Designing a minibinder against a ribonucleoside-diphosphate reductase

The surface this binder covers is a mostly helical face of a metagenomic ribonucleoside-diphosphate reductase, with hydrophobic side chains in the middle and polar and charged ones around the edge. The target sequence may be just one domain of the enzyme, and the binder has 83 residues. All structures and changes in binding described here come from computation, not measurement.

Target: MKQRPKSLKSQTIKTKCGFGVLYVTISEDKDGKLFETFLHIGKSGGSIRAKAEAIGRLVSLCLRSGIDIKDVIKQLENIEGNHPVNYDGKLIKSMPDAFAWVLKEYLKE

Starting binder: GISPEESERAVERVRARLPDREDQGVFEALVRLVRGLSPGQRRRARRDFERARDDLEQDEDAPDEDKQTLAEIFDALALELAQ

Co-folded model of the target and the binder:
Amino acid sequence: MKQRPKSLKSQTIKTKCGFGVLYVTISEDKDGKLFETFLHIGKSGGSIRAKAEAIGRLVSLCLRSGIDIKDVIKQLENIEGNHPVNYDGKLIKSMPDAFAWVLKEYLKE
Amino acid sequence: GISPEESERAVERVRARLPDREDQGVFEALVRLVRGLSPGQRRRARRDFERARDDLEQDEDAPDEDKQTLAEIFDALALELAQ
């Protein structure tokens, strides 16, 4: 089992979804592999904030359990919600879809 | 152990209780992801998911209704991992 380091190198990426501005924090282990994700929705009610946190926590557990980030992206992309938005030249269909877009861009770097 | 039928019934119960298609989609995605794990990975993941569920129950600032829904999601995923 891989132990959690005392600190992790991280970055926060800003995007949008139908509930507003979505901040995705991506943390890497010492080898530069994706270790954790956290989601925070900017201006939102308690339920939307809790949903964003839950998605981030659950995906983090999947990654730490050995699930490939590409599989995470495949399952989250194109999930439809009731409030799609156009942002950065993309149709973002939901909060999980916005998250998948962030992860896809992360892998290009 | 948990049979595939028991796990599928637990998944269906959670799906039926989720309020919208976005939440249902996320839950279904998570179910598919954990189903791809090997038996050894499942045992490790189950322990981590159960710990995360316990941590959520101790979170003082989350609304009680949201914590209950999340706990049900964690519990269903743990059952899926127990197969």
């Amino acid at each position: 089992m891989k132990q959690r380091p005392k600190s992790l190198k991280s970055q926060t990426i800003k995007t949008k979804c139908g509930f507003g501005v979505l901040y995705v924090t991506i943390s890497e282990d010492k080898d530069g592999k994706l270790f954790e994700t956290f989601l925070h929705i900017g201006k939102s009610g308690g339920s939307i904030r809790a949903k964003a946190e839950a998605i981030g926590r659950l995906v983090s557990l999947c990654l730490r359990s050995g699930i490939d980030i590409k599989d995470v992206i495949k399952q989250l992309e194109n999930i439809e919600g009731n409030h799609p938005v156009n942002y950065d030249g993309k149709l973002i269909k939901s909060m999980p879809d916005a998250f998948a877009w962030v992860l896809k861009e992360y892998l290009k770097e | 152990g948990i049979s595939p039928e028991e796990s599928e019934r637990a998944v269906e119960r959670v799906r039926a209780r989720l309020p919208d298609r976005e939440d249902q989609g996320v839950f279904e995605a998570l179910v598919r992801l954990v189903r791809g794990l090997s038996p050894g990975q499942r045992r490790r993941a189950r322990r981590d998911f159960e710990r995360a569920r316990d941590d959520l129950e101790q979170d003082e600032d989350a609304p009680d209704e949201d914590k209950q829904t999340l706990a049900e999601i964690f519990d269903a995923l743990a059952l899926e991992l127990a197969q």

At the start, the binder's second helix lays Val26, Ala29, Leu30 and Leu33 along this face, while its Arg21 pairs with target Glu80 and its Glu22 and Asp23 pair with target Lys51. Binder Phe49, in the third helix, and Leu70 and Phe74, in the fourth, cover the area around target Ala54, Leu58 and Leu61. Every substitution is in the binder, and each candidate is built on the best design so far.

My guess from the modelling is that Leu33→Val weakens binding a great deal. Leucine here reaches target Cys62, Ile67, Asp71, Val72 and Gln75, while valine keeps only Gln75. Binder Arg21 also loses its hydrogen bond to target Asn82. Valine, a carbon shorter and branched next to the backbone, probably cannot fill the site, so leucine stays.

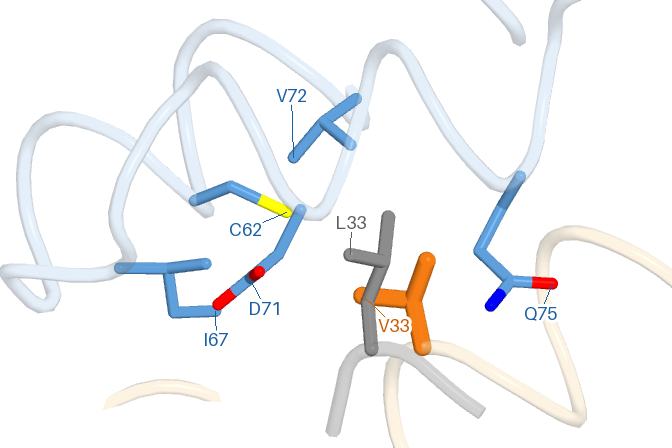
Leu33→Val beside target Cys62, Ile67, Asp71, Val72 and Gln75, with the old side chain gray, the new one orange and target residues blue. Here and below, any dashes link polar atoms that lie close in one sampled model; the text counts only contacts that most of the models share.

The Ala29→Asp/Leu30→Asp candidate is predicted to bind far worse than the best design so far. The original pair rests against target Gln75 and Leu58 respectively, but with two aspartates the binder cannot be placed reliably. Burying adjacent negative charges is a likely cause, though the blame cannot be divided between them. Neither is kept.

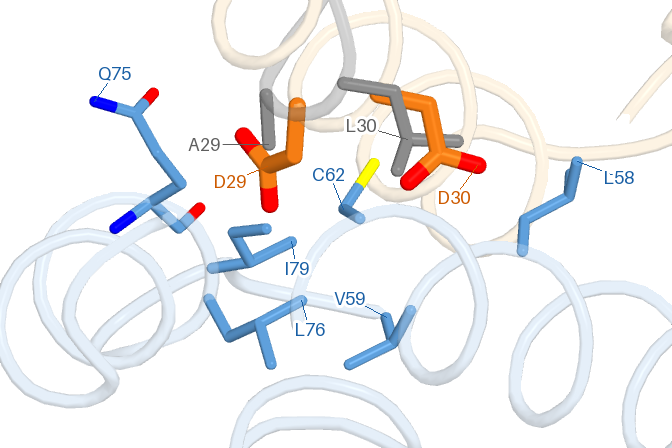
Ala29→Asp/Leu30→Asp with target Leu58, Val59, Cys62, Gln75, Leu76 and Ile79.

Applied to this binder, Ala29→Met is predicted to be highly detrimental. Alanine touches only target Gln75, and methionine adds Leu76 and Ile79. However, binder Arg21 loses its hydrogen bond to the target Gly81 backbone, Glu22 its salt bridge to target Lys51, and Leu33 its contact with target Val72. The larger side chain may wedge the helix out of position, and alanine remains.

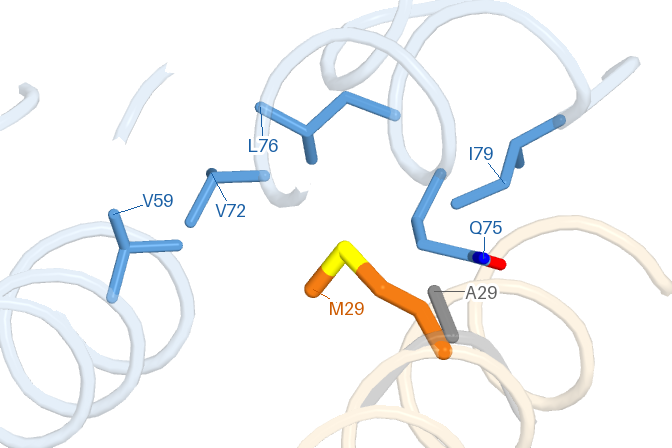
Ala29→Met among target Val59, Val72, Gln75, Leu76 and Ile79.

Predicted affinity after Arg21→Ile is reduced. Early in the second helix, arginine forms a salt bridge with target Glu80 and hydrogen bonds with Asn82 and the Gly81 backbone. Isoleucine merely lies against Glu80 and Gly81. Binder Asp48 gains contact with target Leu61, but binder Glu22 loses its salt bridge. The missing polar interactions plausibly explain the drop, and arginine is retained.

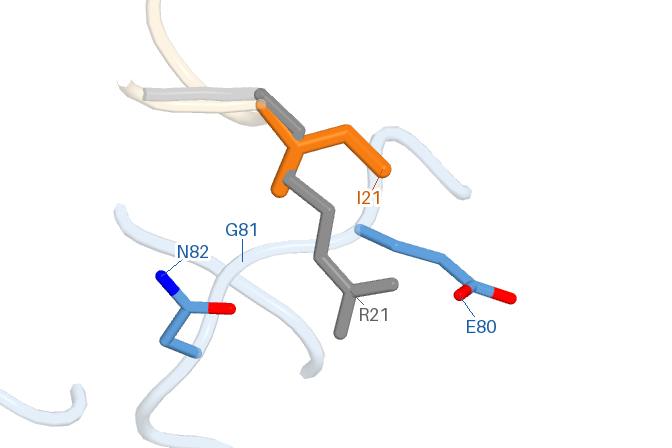
Arg21→Ile next to target Glu80, Gly81 and Asn82.

Leu30→Ile is modelled as a probable improvement. Isoleucine keeps leucine's contact with target Leu58 and adds Cys62. In the binder's fourth helix, Ile73 now meets target Leu58 and Phe74 meets target Leu61. The new shape seems to seat the hydrophobic face more snugly, outweighing the loss of binder Arg21's hydrogen bonds to target Gly81 and Asn82. This becomes the best design so far.

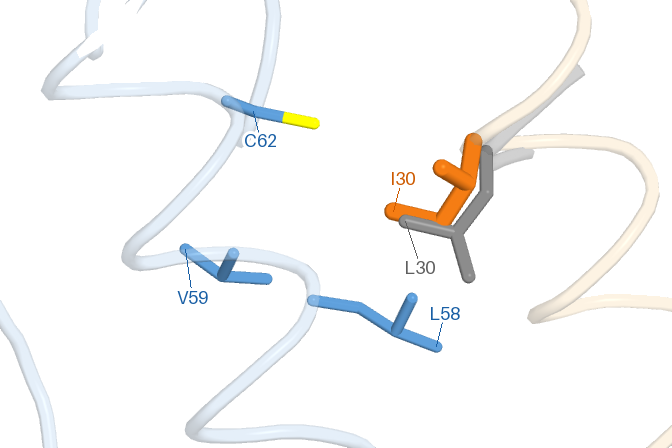
Leu30→Ile with target Leu58, Val59 and Cys62.

Incorporating Ser38→Pro is expected to boost affinity. Neither residue makes lasting contact with the target from this loop between the second and third helices, so the contacts do not explain the gain. Proline restricts the backbone and might hold the loop in a useful shape. It is carried forward with Ile30.

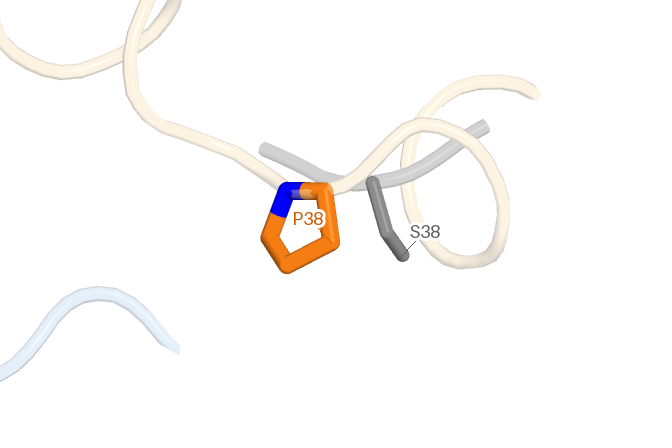
Ser38→Pro, with no target residue near enough to be drawn.

Going by the prediction, Val26→Ala weakens binding. Valine sits against target Ile55 and Pro96, whereas alanine reaches only Pro96. Nearby, binder Asp20 replaces Glu22 as the partner of target Lys51, Glu22 meets target Phe19, and binder Arg21 meets target Glu80. These shifts apparently do not make up for the lost hydrophobic packing, so valine stays.

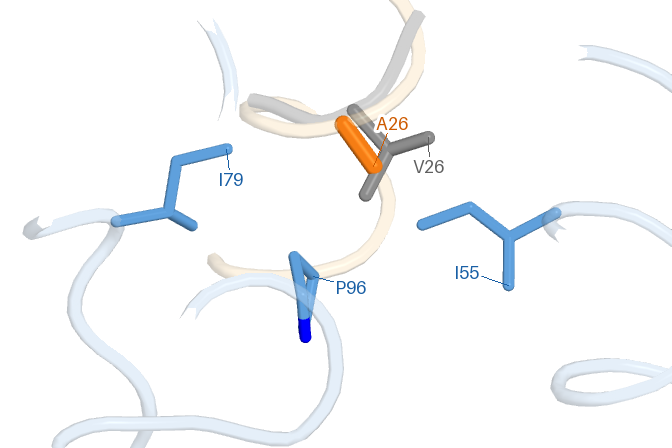
Val26→Ala facing target Ile55, Ile79 and Pro96.

Compared with the best design so far, the Gln41→Arg candidate has about the same predicted binding. This third-helix glutamine only grazes target Ser65 and Gly66, and arginine adds a hydrogen bond to the Gly66 backbone. A bond at the rim competes with water, which may be why it buys so little. The substitution is not adopted.

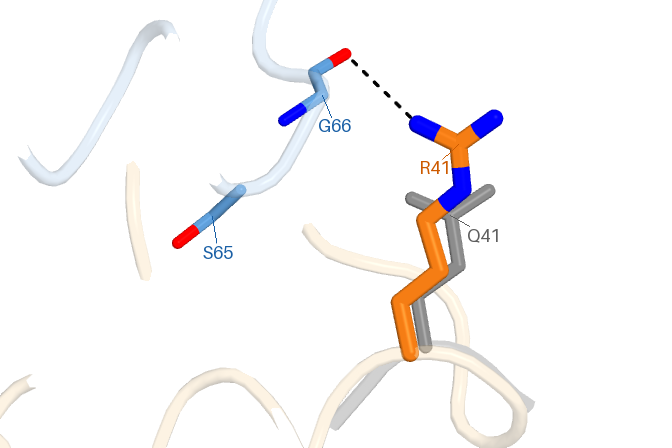
Gln41→Arg near target Ser65 and Gly66.

In the loop after the second helix, Leu37→Ile is predicted to be detrimental to binding. Both isomers contact target Ser65 and Ile67, but binder Ile30 and Leu33 now lose target Cys62, and binder Glu22 loses its salt bridge. In exchange, binder Phe49 gains target Leu58 and Asp66 gains a hydrogen bond to target Ser47. Moving the branch point may nudge the neighboring helix off its seat. Leucine is kept.

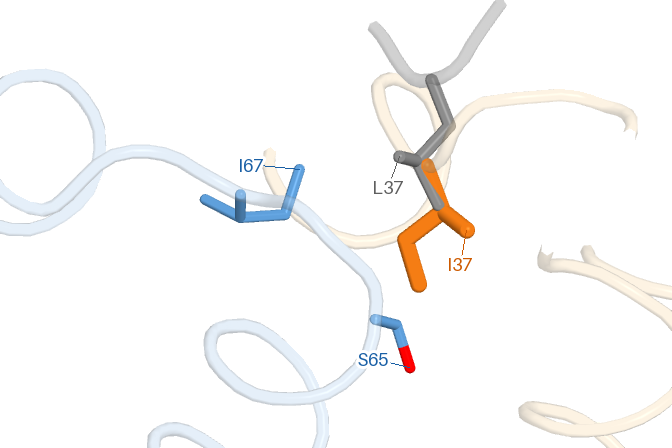
Leu37→Ile against target Ser65 and Ile67.

Computed affinity after Leu70→Asp is sharply reduced. The fourth-helix leucine covers target Ala54, while aspartate finds no stable contact, and the salt bridge from binder Glu22 to target Lys51 disappears too. A carboxylate is costly to strip of water, and this nonpolar spot presumably offers nothing in return. The candidate is dropped.

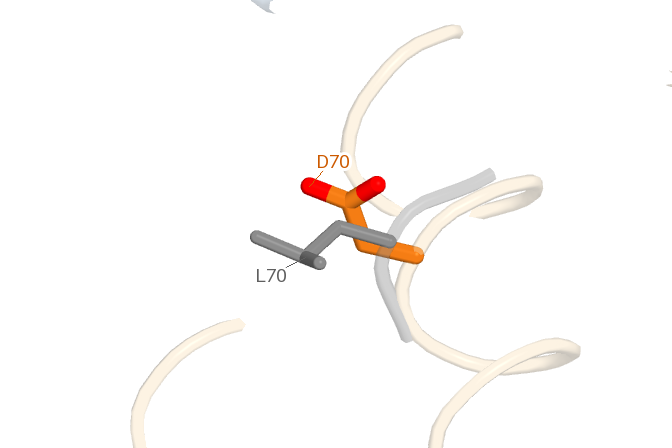
Leu70→Asp, with the old binder overlaid on the new pose and no target residue close enough to draw.

Ala45→His comes out of the modelling as a probable impairment, and a large one. In the third helix, alanine just brushes target Ser65, whereas histidine presses on it and hydrogen-bonds to its backbone. Binder Asp66 also gains packing and a hydrogen bond with target Ser47. But binder Ala52 leaves target Leu61, and binder Asp59 approaches the like-charged target Glu53. The bulky ring may tilt the helix unfavorably, so alanine stays.

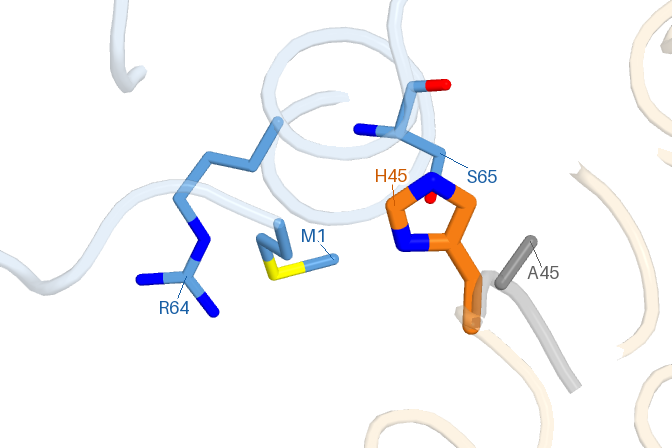
Ala45→His with target Met1, Arg64 and Ser65.

Incorporating Leu70→Ile is expected to reduce affinity. Isoleucine keeps target Ala54 and adds Ala50, and binder Arg21 regains contacts with target Glu80, Gly81 and Asn82. Within the fourth helix, though, Asp66 loses target Ala50 and Ile73 loses target Leu58. This suggests that shape matters here as well as hydrophobicity, and leucine is retained.

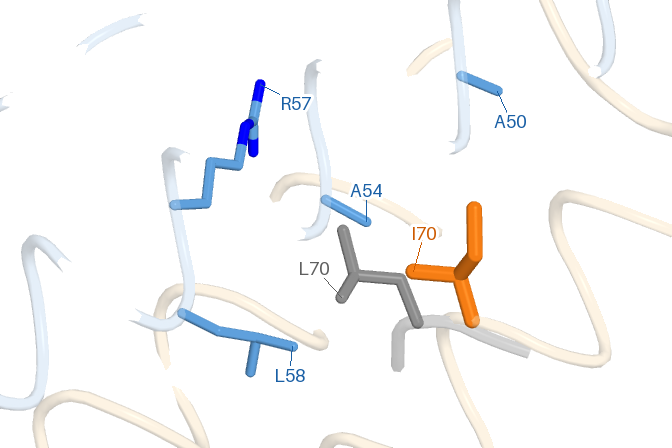
Leu70→Ile beside target Ala50, Ala54, Arg57 and Leu58.

My reading of the prediction is that Leu33→Tyr weakens binding severely. Leucine nestles among target Cys62, Ile67, Asp71, Val72 and Gln75, but tyrosine yields no trustworthy bound arrangement. Taken with the valine result, this suggests a closely fitted site for which a ring with a hydroxyl is too large or too polar. Leucine again stays.

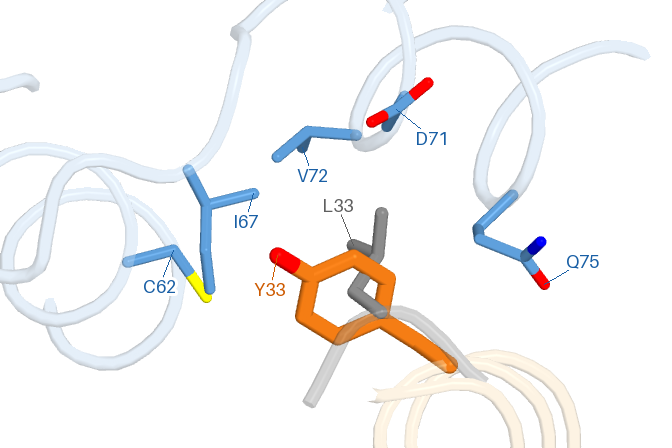
Leu33→Tyr with target Cys62, Ile67, Asp71, Val72 and Gln75.

Set against the best design so far, the Phe74→Tyr/Gln83→Ile candidate is predicted to bind better. Tyrosine covers target Leu58 and Leu61 just as phenylalanine does, and the binder's C-terminal residue has no persistent target contact in either form. Binder Asp48 loses its contact with target Met1. None of this explains the gain, and neither substitution can be credited alone. Both are carried forward.

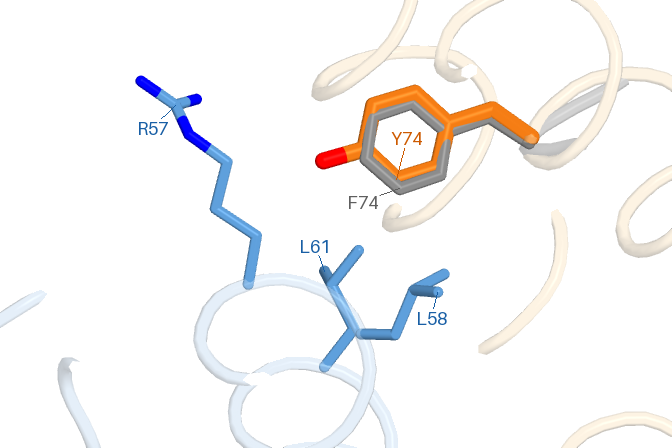
Phe74→Tyr next to target Arg57, Leu58 and Leu61.

Applied to this updated binder, Glu22→Leu/Gln41→Met is predicted to be detrimental. Glutamate pairs with target Lys51, hydrogen-bonds to the Met95 backbone and touches Gly81, Ser94 and Pro96, while leucine offers only packing against Phe19 and Pro96. Methionine settles against target Gly66, which glutamine only skims. Binder Asp23 gains packing with target Lys51, and binder Leu37 loses target Ser65. Either substitution could be responsible, and both are discarded.

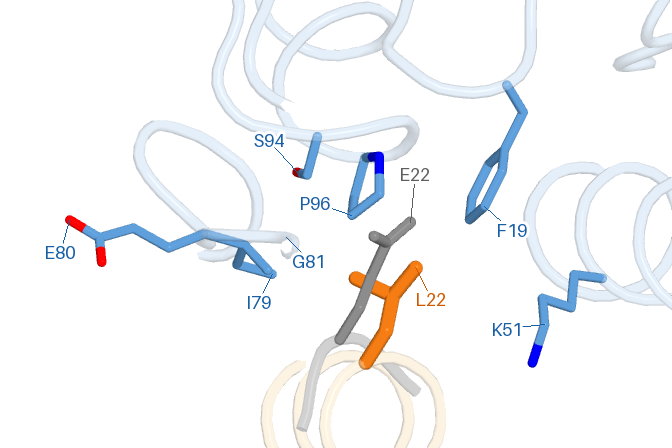
Glu22→Leu among target residues including Phe19, Lys51, Gly81, Ser94 and Pro96.

Modelled affinity after Leu70→Val is reduced. In the current design, leucine spans target Ala54 and Leu58, and valine reaches only Ala54. Since isoleucine also falls short, the position seems to prefer a hydrophobic side chain that branches farther from the backbone, which also suits a helix better. Leucine remains.

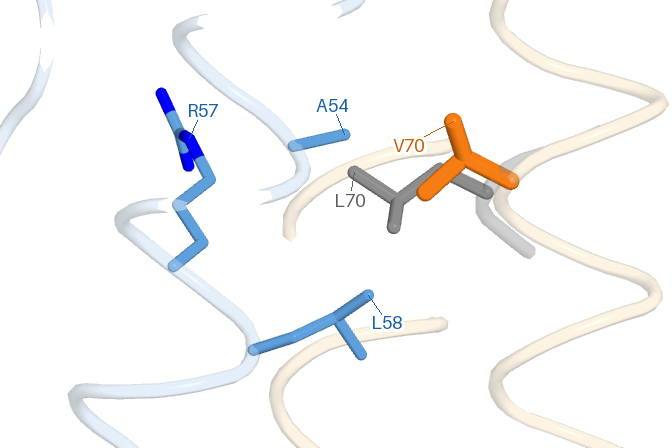
Leu70→Val facing target Ala54, Arg57 and Leu58.

Val26→Ser is, by prediction, a probable impairment. Valine's packing against target Ile55 and Pro96 gives way to glancing contact with those two and Ile79. Binder Arg21 recovers its salt bridge and hydrogen bonds, but binder Glu22 loses its salt bridge to target Lys51 and its contact with Gly81. As with alanine, too little hydrophobic bulk is the likely problem, and valine is kept.

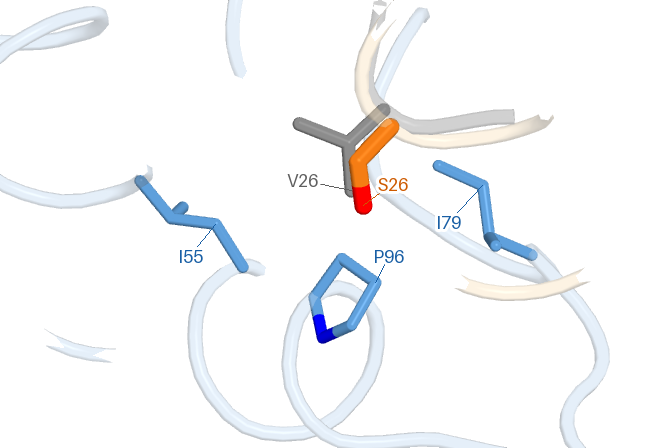
Val26→Ser with target Ile55, Ile79 and Pro96.

Incorporating Glu22→Ala/Arg32→Glu is expected to leave affinity about the same. Of glutamate's contacts, alanine keeps only target Pro96. Farther along the second helix, arginine's hydrogen bond and packing with target Gln75 dwindle to a faint touch. Meanwhile, binder Arg21 gains packing and a salt bridge with target Glu80 and a hydrogen bond to the Gly81 backbone, which may compensate. The pair is not adopted, but it suggests that the Glu22 salt bridge is not essential.

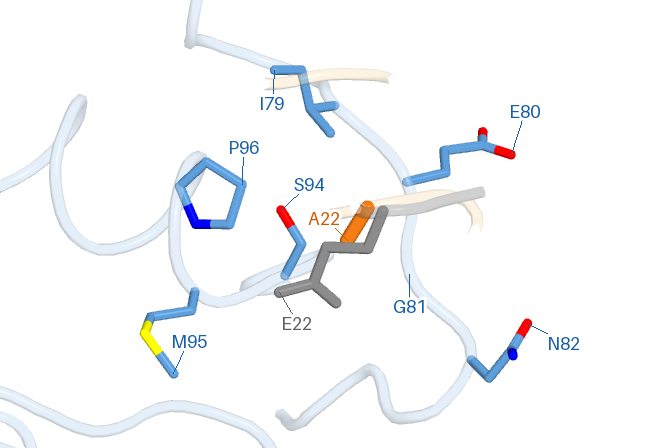
Glu22→Ala near target residues including Glu80, Gly81, Ser94, Met95 and Pro96.

The best design overall carries Leu30→Ile/Ser38→Pro/Phe74→Tyr/Gln83→Ile. It is predicted to bind far better than the starting binder, and its interface is modelled with confidence.

Final binder: GISPEESERAVERVRARLPDREDQGVFEAIVRLVRGLPPGQRRRARRDFERARDDLEQDEDAPDEDKQTLAEIYDALALELAI

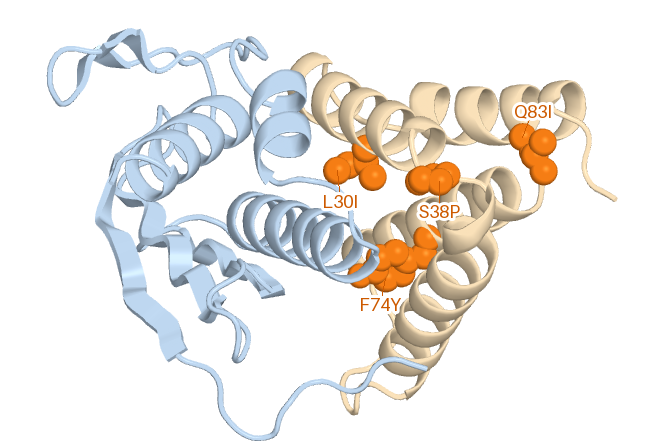
The whole final complex, with the target pale blue, the binder pale orange and the side chains that differ from the start as orange spheres.

What the predictions favor on this target is a closely fitted hydrophobic face. On the binder's second helix, that means valine at 26 against target Ile55 and Pro96, a small alanine at 29, isoleucine at 30 over target Leu58 and Cys62, and leucine at 33 in the site around target Ile67 and Val72. The binder's next loop does best with leucine at 37 and proline at 38. Binder Phe49, Ala52, Leu70, Ile73 and Tyr74 complete the cover over target Ala54, Leu58 and Leu61, although the tyrosine's advantage is seen only together with Ile83.

The polar rim looks more adaptable. The favored design places acidic side chains at binder positions 20, 22 and 23 near target Lys51 and keeps arginine at 21, but some of these interactions appear to trade off against one another. The predictions argue against putting charges in the hydrophobic face, shrinking binder positions 26, 33 or 70, adding bulk at 29, 33 or 45, and swapping leucine for isoleucine at 37 or 70. An extra local contact seems to be worth little when it unsettles the packing around it.